The target was a transglutaminase-like domain-containing protein.

Target sequence: MQIYINSLFQRFTYTRDVKHPIDNWKYPKKGFDRVFGDCEDFSLQLLYDLAGQSNWRFWWYLISFQAVIWHVTSYNGNGHAVLWFRGKWADNMERTWYTTDKMRHTRRFPYLFPLVALKLIMARIVHGKS

Starting binder sequence: SMKKLIKLILTILMLPPIRINTQIYKEEIEAVEKKYPEEEAEKLKKELKKDYKLSIKDMINFIQ

Backbone model:
């Protein structure tokens, strides 16, 4: 698990799109090229890498609720997304998986897997013609 | 009606995350009880309970 988060941190460039009227969720990429995005994109790509970059395993983790992406309020007071996977947490703010006793964010609600699917489909439609 | 069906599906899909949220809350309570003296732990547990109740409220509002 730590190998995957280390690899992603090395190739992830945080990019905030504050002017976008629709949430821009990017489908995770195969390979190990640089990934641009925000906290949601980090969580998605990390889960994809954990799934062996397999679409089938990626969606199975989400549908079986072994993985849940949570909308949280960060300790800074901002909206943030974190990955919960089999009882451990990760996000783009920490360089390691952490346990619940070290969690500093306040949980709000989960992104249910049909919503994740919708956001990824809508982002492709919107961006596919830009 | 289509609206009632969508709400039913979302309600069912929210049940596993509600169970997970409750388990995480229990883990938070246990951690506070182990780390802090009783007086400080009780203050922190009150804040955790408030946050937990707000998260449940947010999850229910999401379904609607």
């Amino acid at each position: 698990m730590q190998i995957y988060i280390n690899s992603l941190f090395q190739r992830f460039t945080y990019t905030r799109d504050v002017k976008h009227p629709i949430d821009n969720w990017k489908y995770p990429k195969k390979g190990f090229d640089r990934v641009f995005g925000d906290c949601e994109d980090f969580s998605l790509q990390l889960l994809y890498d954990l799934a062996g970059q397999s679409n089938w395993r990626f969606w199975w983790y989400l549908i079986s609720f072994q993985a849940v992406i949570w909308h949280v309020t960060s300790y800074n007071g901002n909206g943030h997304a974190v990955l919960w996977f089999r009882g451990k947490w990760a996000d783009n703010m920490e360089r390691t998986w952490y346990t619940t006793d070290k969690m500093r964010h306040t949980r709000r609600f989960p992104y249910l897997f049909p919503l994740v699917a919708l956001k990824l489909i809508m982002a492709r439609i919107v961006h596919g013609k830009s | 009606s289509m609206k009632k069906l969508i709400k039913l599906i979302l309600t069912i899909l929210m049940l596993p995350p509600i169970r997970i949220n409750t388990q995480i809350y229990k883990e938070e309570i246990e951690a506070v009880e182990k780390k802090y003296p009783e007086e400080e732990a009780e203050k922190l547990k009150k804040e955790l309970k408030k946050d937990y109740k707000l998260s449940i409220k947010d999850m229910i509002n999401f379904i609607q």

All structures and outcomes described here were computed, and none was measured in an experiment.

The first mutant carried A31Y, in helix 1 of the binder, and its predicted affinity fell. The alanine had rested against target D101, and the tyrosine met the same residue without finding another partner. A large aromatic ring may have had little to offer beside this acidic side chain, although the contacts did not show why it did harm. The starting sequence remained the working design.

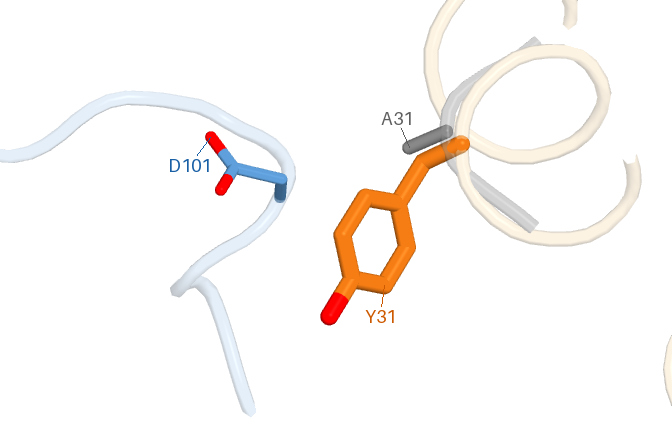
The A31Y replacement beside target D101, with the old side chain in gray, the new one in orange and the target in blue. Dashes in these pictures mark polar contacts in a single prediction; the text follows the consensus of the predictions, so the two can differ.

With D58E, in helix 2, predicted affinity rose. The aspartate had lain against target R108 and formed a salt bridge with it. Glutamate kept both interactions and also reached target F109, while binder S55 gained a hydrogen bond to the backbone of R108. The extra methylene probably let the acid hold its charge partner while lying closer to the aromatic ring. This mutant became the working design.

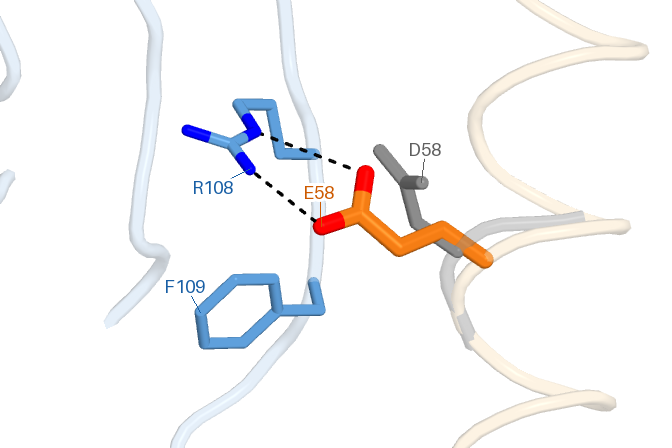
The D58E replacement with target R108 and F109.

I24D, in helix 1, lowered predicted affinity sharply. The isoleucine had contacted target W89 and R107, whereas the aspartate mutant could not be placed reliably on the target. Although an arginine was nearby, a short carboxylate may have been costly to strip of water beside a tryptophan. The working design kept I24.

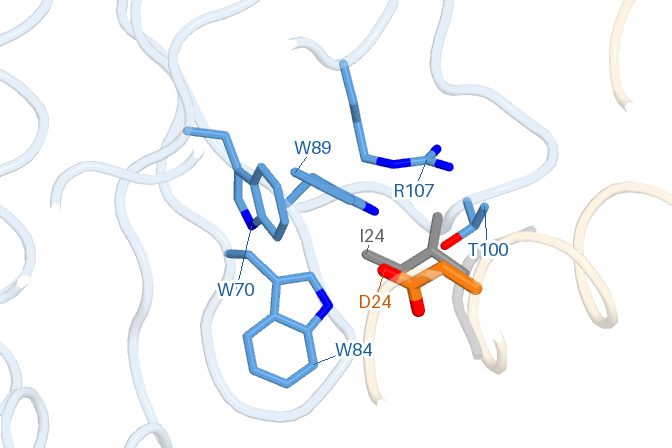
I24D laid onto the earlier design's pose, among target W70, W84, W89, T100 and R107.

The replacement M59Q, in helix 2, also produced a large fall in predicted affinity. Methionine had spanned target W70, F109 and P110, but glutamine retained only P110. Helix 1 contacts shifted too: binder L13 lost target P114, and binder M14 and P17 lost P110, while binder P17, I20 and I24 picked up target L112, F65 and W70, respectively. An amide of similar length apparently could not substitute for the nonpolar thioether between these rings, and M59 was retained.

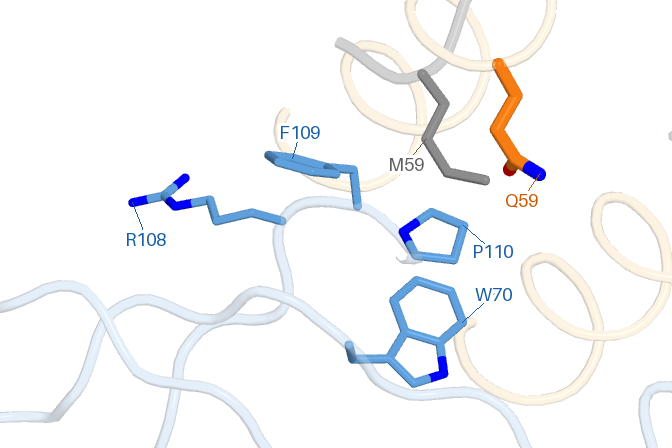
The M59Q replacement with target W70, R108, F109 and P110.

When S55W was introduced into helix 2, predicted affinity dropped steeply. The serine had sat against target R108 and hydrogen-bonded to its backbone. The tryptophan mutant had no dependable binding geometry, which suggested that an indole could not fit where a small hydroxyl had approached the target's main chain. It was not carried forward.

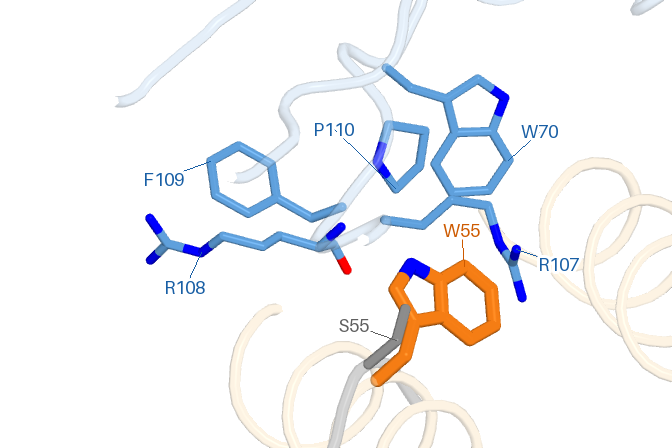
S55W superimposed on the earlier design's pose, with target W70, R107, R108, F109 and P110.

The next mutant combined I24A in helix 1 with F62Q in helix 2, and predicted affinity rose. Alanine gave up the isoleucine's contact with target W89 but stayed against R107. F62 had only grazed target L112 in the working design, whereas Q62 lay against F109. Elsewhere, binder L13 gained target F65, and binder P17 and I20 both gained W70. Removing bulk may have let helix 1 settle closer to these aromatic residues, but neither replacement was tested alone, so the gain belonged to the pair. Both joined D58E in the working design.

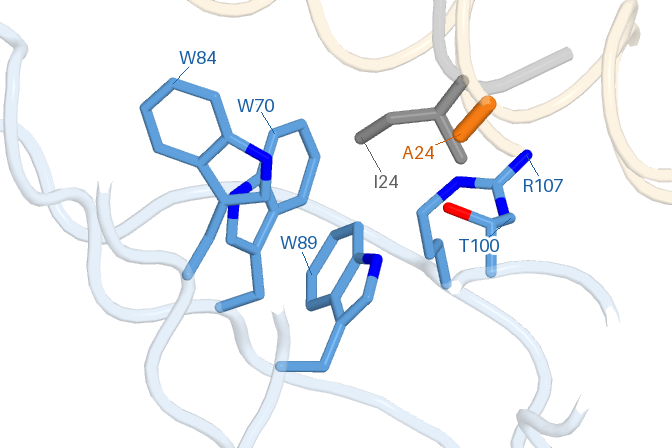
The I24A replacement with target W70, W84, W89, T100 and R107.

Pairing P17L in helix 1 with M59E in helix 2 made predicted affinity fall a long way. The proline had touched target F65, W70 and P110; leucine kept F65 and P110, lost W70 and reached V68 and L112. Glutamate preserved the methionine's contacts with target W70, F109 and P110. Binder I20 also lost W70, while binder Q62 gained a hydrogen bond to the backbone of P110. Placing a charge among nonpolar rings was a plausible cause, consistent with M59Q, though the leucine may have contributed. Neither replacement was kept.

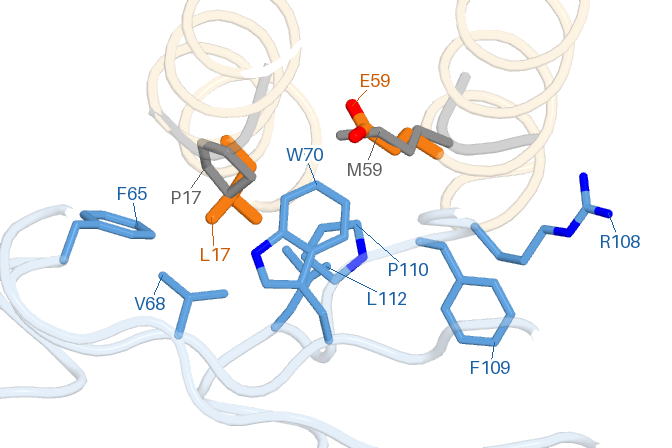
P17L and M59E with target F65, V68, W70, R108, F109, P110 and L112.

S55T was tested next, and predicted affinity fell markedly. Threonine still offered a hydroxyl like the one with which serine bonded to the backbone of target R108, yet the complex could no longer be modelled with any certainty. Together with S55W, this suggested a site too tight for even an added methyl group. Serine stayed.

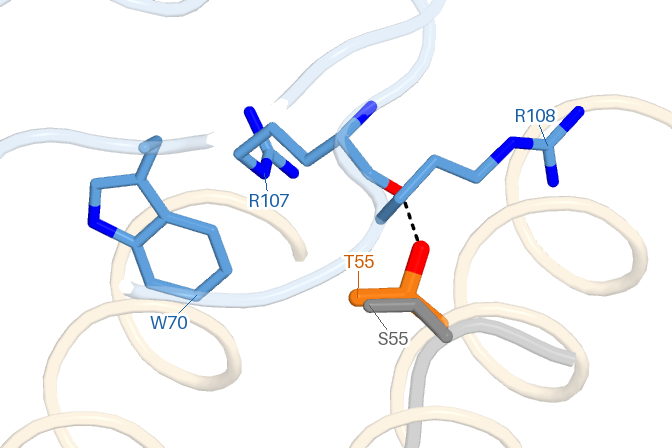
The S55T replacement with target W70, R107 and R108.

L13Q, in helix 1, left predicted affinity essentially unchanged. Glutamine met target F65, F113 and P114, just as leucine had. This position may have been exposed enough for the glutamine's methylenes to cover the nonpolar surface while its amide remained in water. With no clear gain, the working design kept L13.

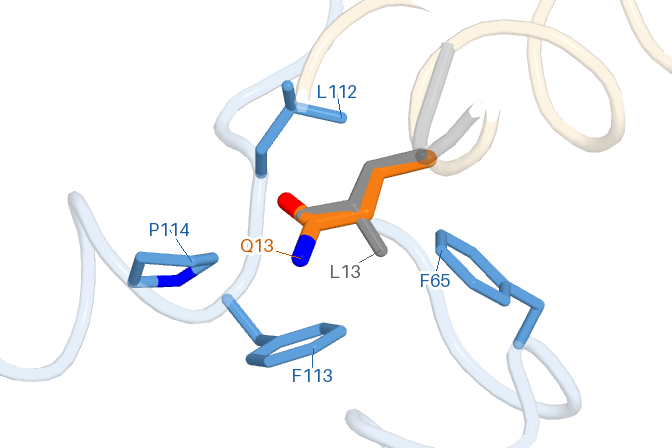
The L13Q replacement with target F65, L112, F113 and P114.

For the combination of L13I and M59N, predicted affinity fell substantially. Isoleucine maintained the leucine's contacts with target F65, F113 and P114, but asparagine lost the methionine's hold on W70 and F109 and touched only P110. Binder M14 lost P110, and binder P17 and I20 lost W70. Binder Q62 gained contact with target L112 and hydrogen bonds to the backbones of P110 and L112, evidently without making up the deficit. The resemblance to M59Q pointed to position 59, although an effect of L13I could not be excluded. The pair was discarded.

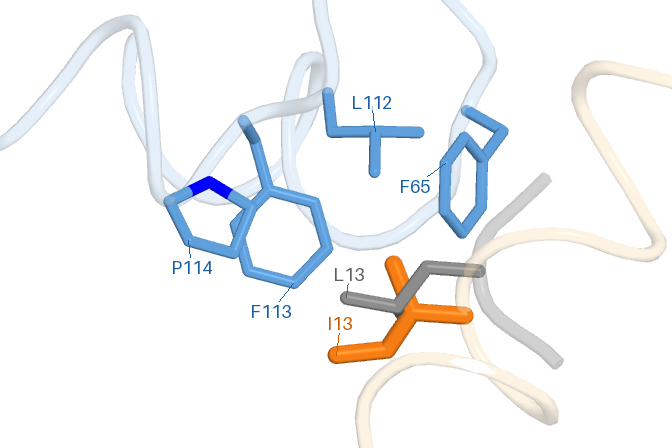
The L13I replacement with target F65, L112, F113 and P114.

D51S and E58D, both in helix 2, together held predicted affinity about level. Serine only brushed target T106, against which D51 had rested. The restored D58 lost target F109 but kept its salt bridge to R108. Glutamate's longer reach therefore seemed dispensable in this background, unless the serine had offset its loss. The working design retained D51 and E58.

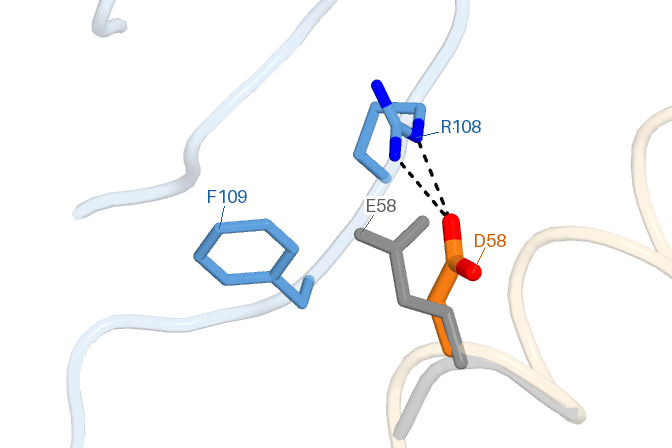
The E58D replacement with target R108 and F109.

When A24V accompanied E58D instead, there was a steep fall in predicted affinity. Valine added target W89 to the alanine's contact with R107. This time D58 touched only target F109, and binder D51 took over the salt bridge to R108. Binder L13 lost target F65 and P114, and binder M14 lost P110, while binder P17 gained L112 and I20 gained F65. The branched valine may have displaced helix 1. However, the larger isoleucine had been accommodated in earlier designs, so size alone was not a full explanation, and E58D may have shared in the loss. Both replacements were dropped.

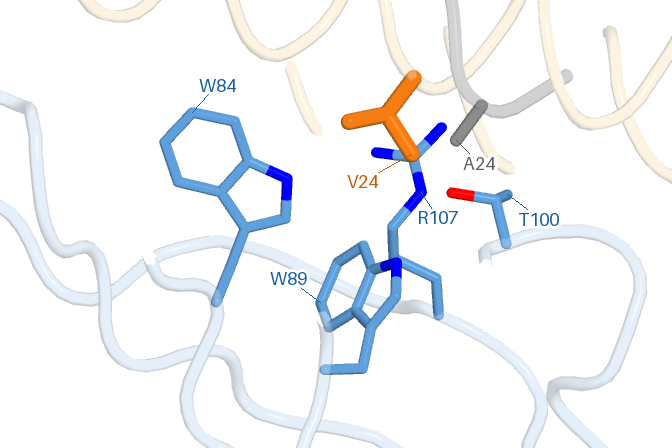
The A24V replacement with target W84, W89, T100 and R107.

A mutant with L13V and I20E, both in helix 1, showed a large drop in predicted affinity. L13 had covered target F65, F113 and P114, and I20 had lain against target W70 and W84. No trustworthy arrangement of the new complex emerged. A carboxylate against the tryptophans seemed the likelier problem, since position 13 had tolerated glutamine, but the effects were not separated. The working design was unchanged.

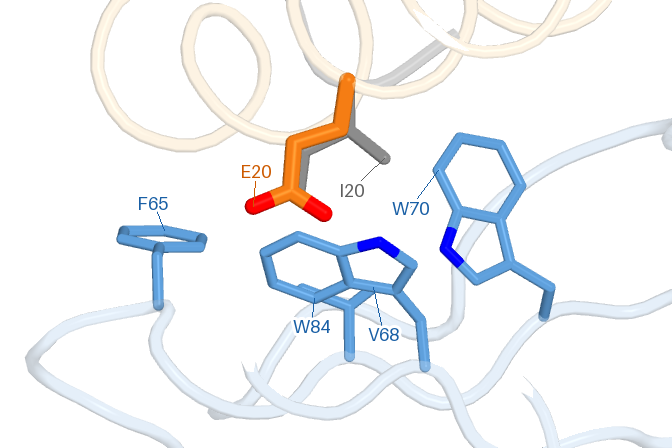
I20E laid onto the earlier design's pose, with target F65, V68, W70 and W84.

L10E and I20L were then combined in helix 1, and predicted affinity fell heavily. L10 had made only glancing contact with target L112, whereas I20 engaged W70 and W84. The mutant's position on the target was uncertain, leaving no new contacts from which to distinguish the added charge from the altered side-chain shape. Neither replacement was adopted.

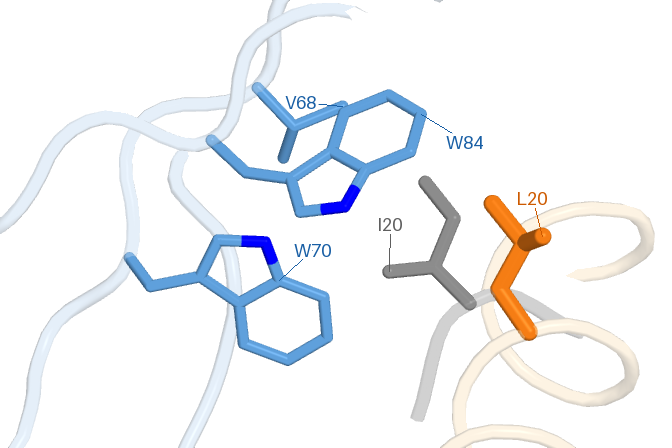
I20L overlaid on the earlier design's pose, with target V68, W70 and W84.

With I20N alone, predicted affinity again fell sharply, and no well-defined complex was obtained. A short, polar amide was presumably a poor substitute for the hydrocarbon surface that isoleucine presented to target W70 and W84. I20 was retained.

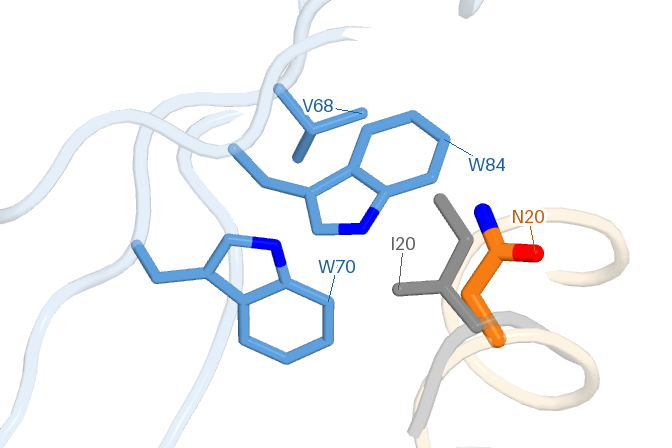
I20N superimposed on the earlier design's pose, with target V68, W70 and W84.

I20L on its own brought a large fall in predicted affinity as well. The binder again lacked a reliable placement, so this replacement was sufficient to account for the earlier loss with L10E. Leucine matches isoleucine in size and is similarly hydrophobic, but it branches farther from the backbone. The site at target W70 and W84 therefore appeared to select for shape as well as nonpolar character, and isoleucine stayed.

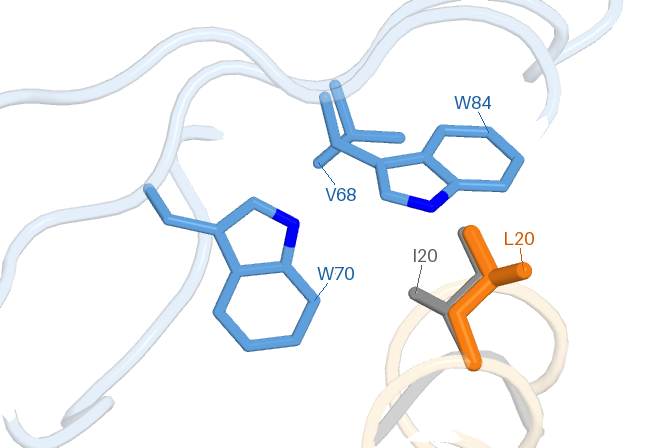
The lone I20L replacement laid onto the earlier design's pose, with target V68, W70 and W84.

After N21R, in helix 1, predicted affinity was much lower. The asparagine had rested on target W70 and hydrogen-bonded to R107, while the arginine mutant yielded no credible docked structure. A longer, positively charged side chain would be expected both to crowd this site and to repel R107. The working design kept N21.

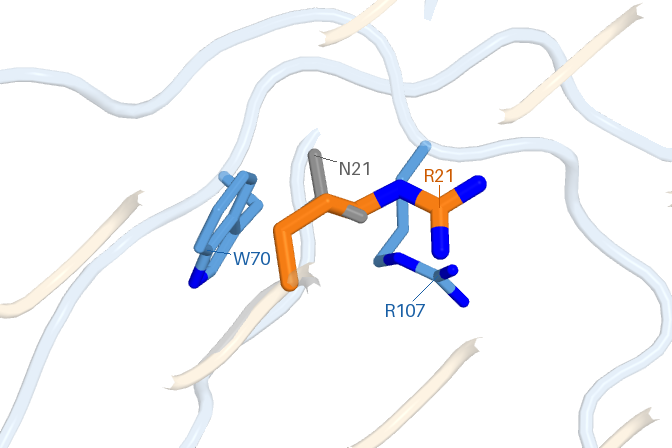
N21R overlaid on the earlier design's pose, with target W70 and R107.

Combining D51N with S55D in helix 2 caused predicted affinity to fall considerably. N51 had no consistent target partner, whereas D51 had touched T106. D55 lost the serine's contact and backbone hydrogen bond with target R108 and lay against R107 instead, while binder A24 lost R107. Even beside these arginines, the added acid formed no salt bridge. The result agreed with a need for serine at position 55, though D51N was not tested separately. The mutant was set aside.

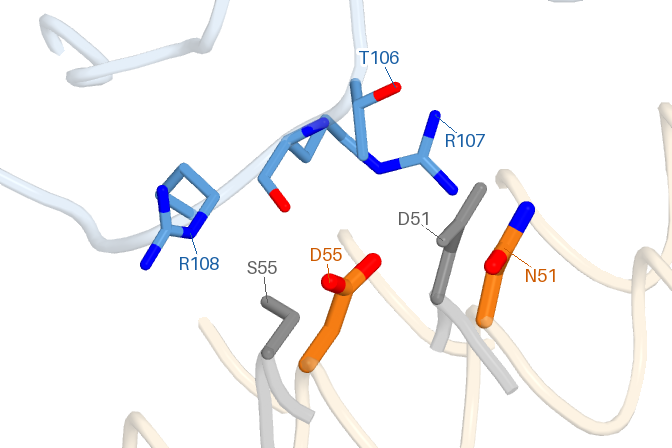
S55D and D51N with target T106, R107 and R108.

I20A together with E27D, both in helix 1, lowered predicted affinity greatly. I20 had contacted target W70 and W84, and E27 had lain against target T100 and hydrogen-bonded to it. The modelling settled on no convincing complex once both were shortened. Alanine may have left a gap at the tryptophans, and aspartate may have fallen short of T100, but their shares could not be assigned. Neither was kept.

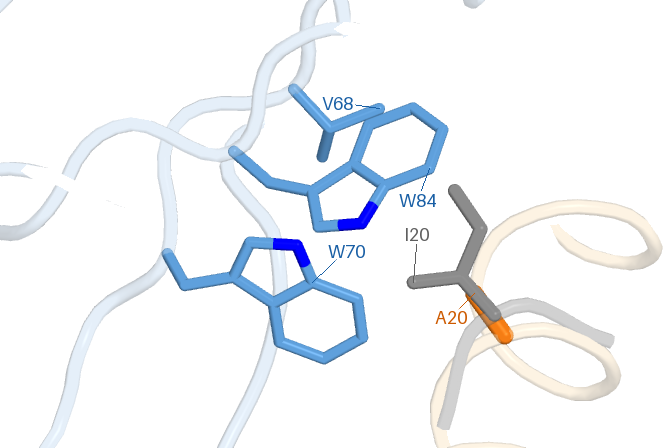
I20A laid onto the earlier design's pose, with target V68, W70 and W84.

The best design overall carried I24A, D58E and F62Q. Its predicted affinity was far higher than that of the starting binder, and its interface was modelled with confidence.

Final binder sequence: SMKKLIKLILTILMLPPIRINTQAYKEEIEAVEKKYPEEEAEKLKKELKKDYKLSIKEMINQIQ

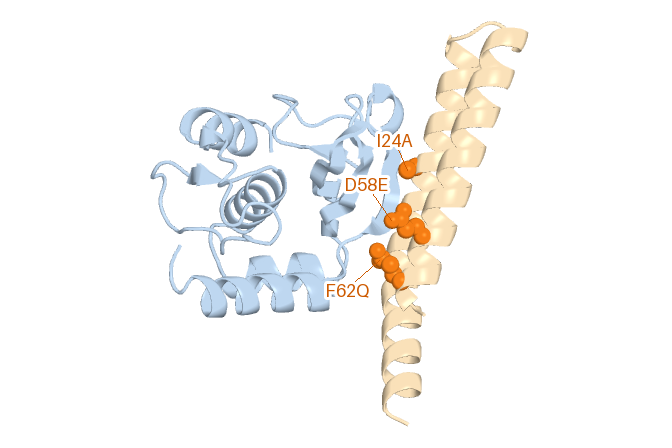
The whole final complex, with the target in pale blue, the binder in pale orange and the side chains that differ from the start as orange spheres.

Taken together, the predictions favored a binder that fitted closely against the target's nonpolar surface at F65, W70, W84, F109 and P110 and made specific polar interactions with R107 and R108. The clearest binder preferences were isoleucine at position 20 against the tryptophans, methionine at 59 across W70, F109 and P110, a small serine at 55 bonded to the R108 backbone, and asparagine at 21 bonded to R107. An acid at 58 paired with R108, with glutamate preferred in the one direct comparison, and alanine at 24 was favored in combination with glutamine at 62. Binder P17 against the nonpolar surface, E27 at T100 and the E28 salt bridge to R107 also persisted, though their individual contributions were not established. Position 13 accepted glutamine, and position 51 accepted serine alongside D58.

The predictions argued against polar or charged side chains at binder positions 20 and 59, anything larger than serine at 55, aspartate at 24, arginine at 21 and tyrosine at 31. They also disfavored the seemingly conservative I20L and S55T, indicating that at these sites the shape of a side chain mattered as well as its chemistry.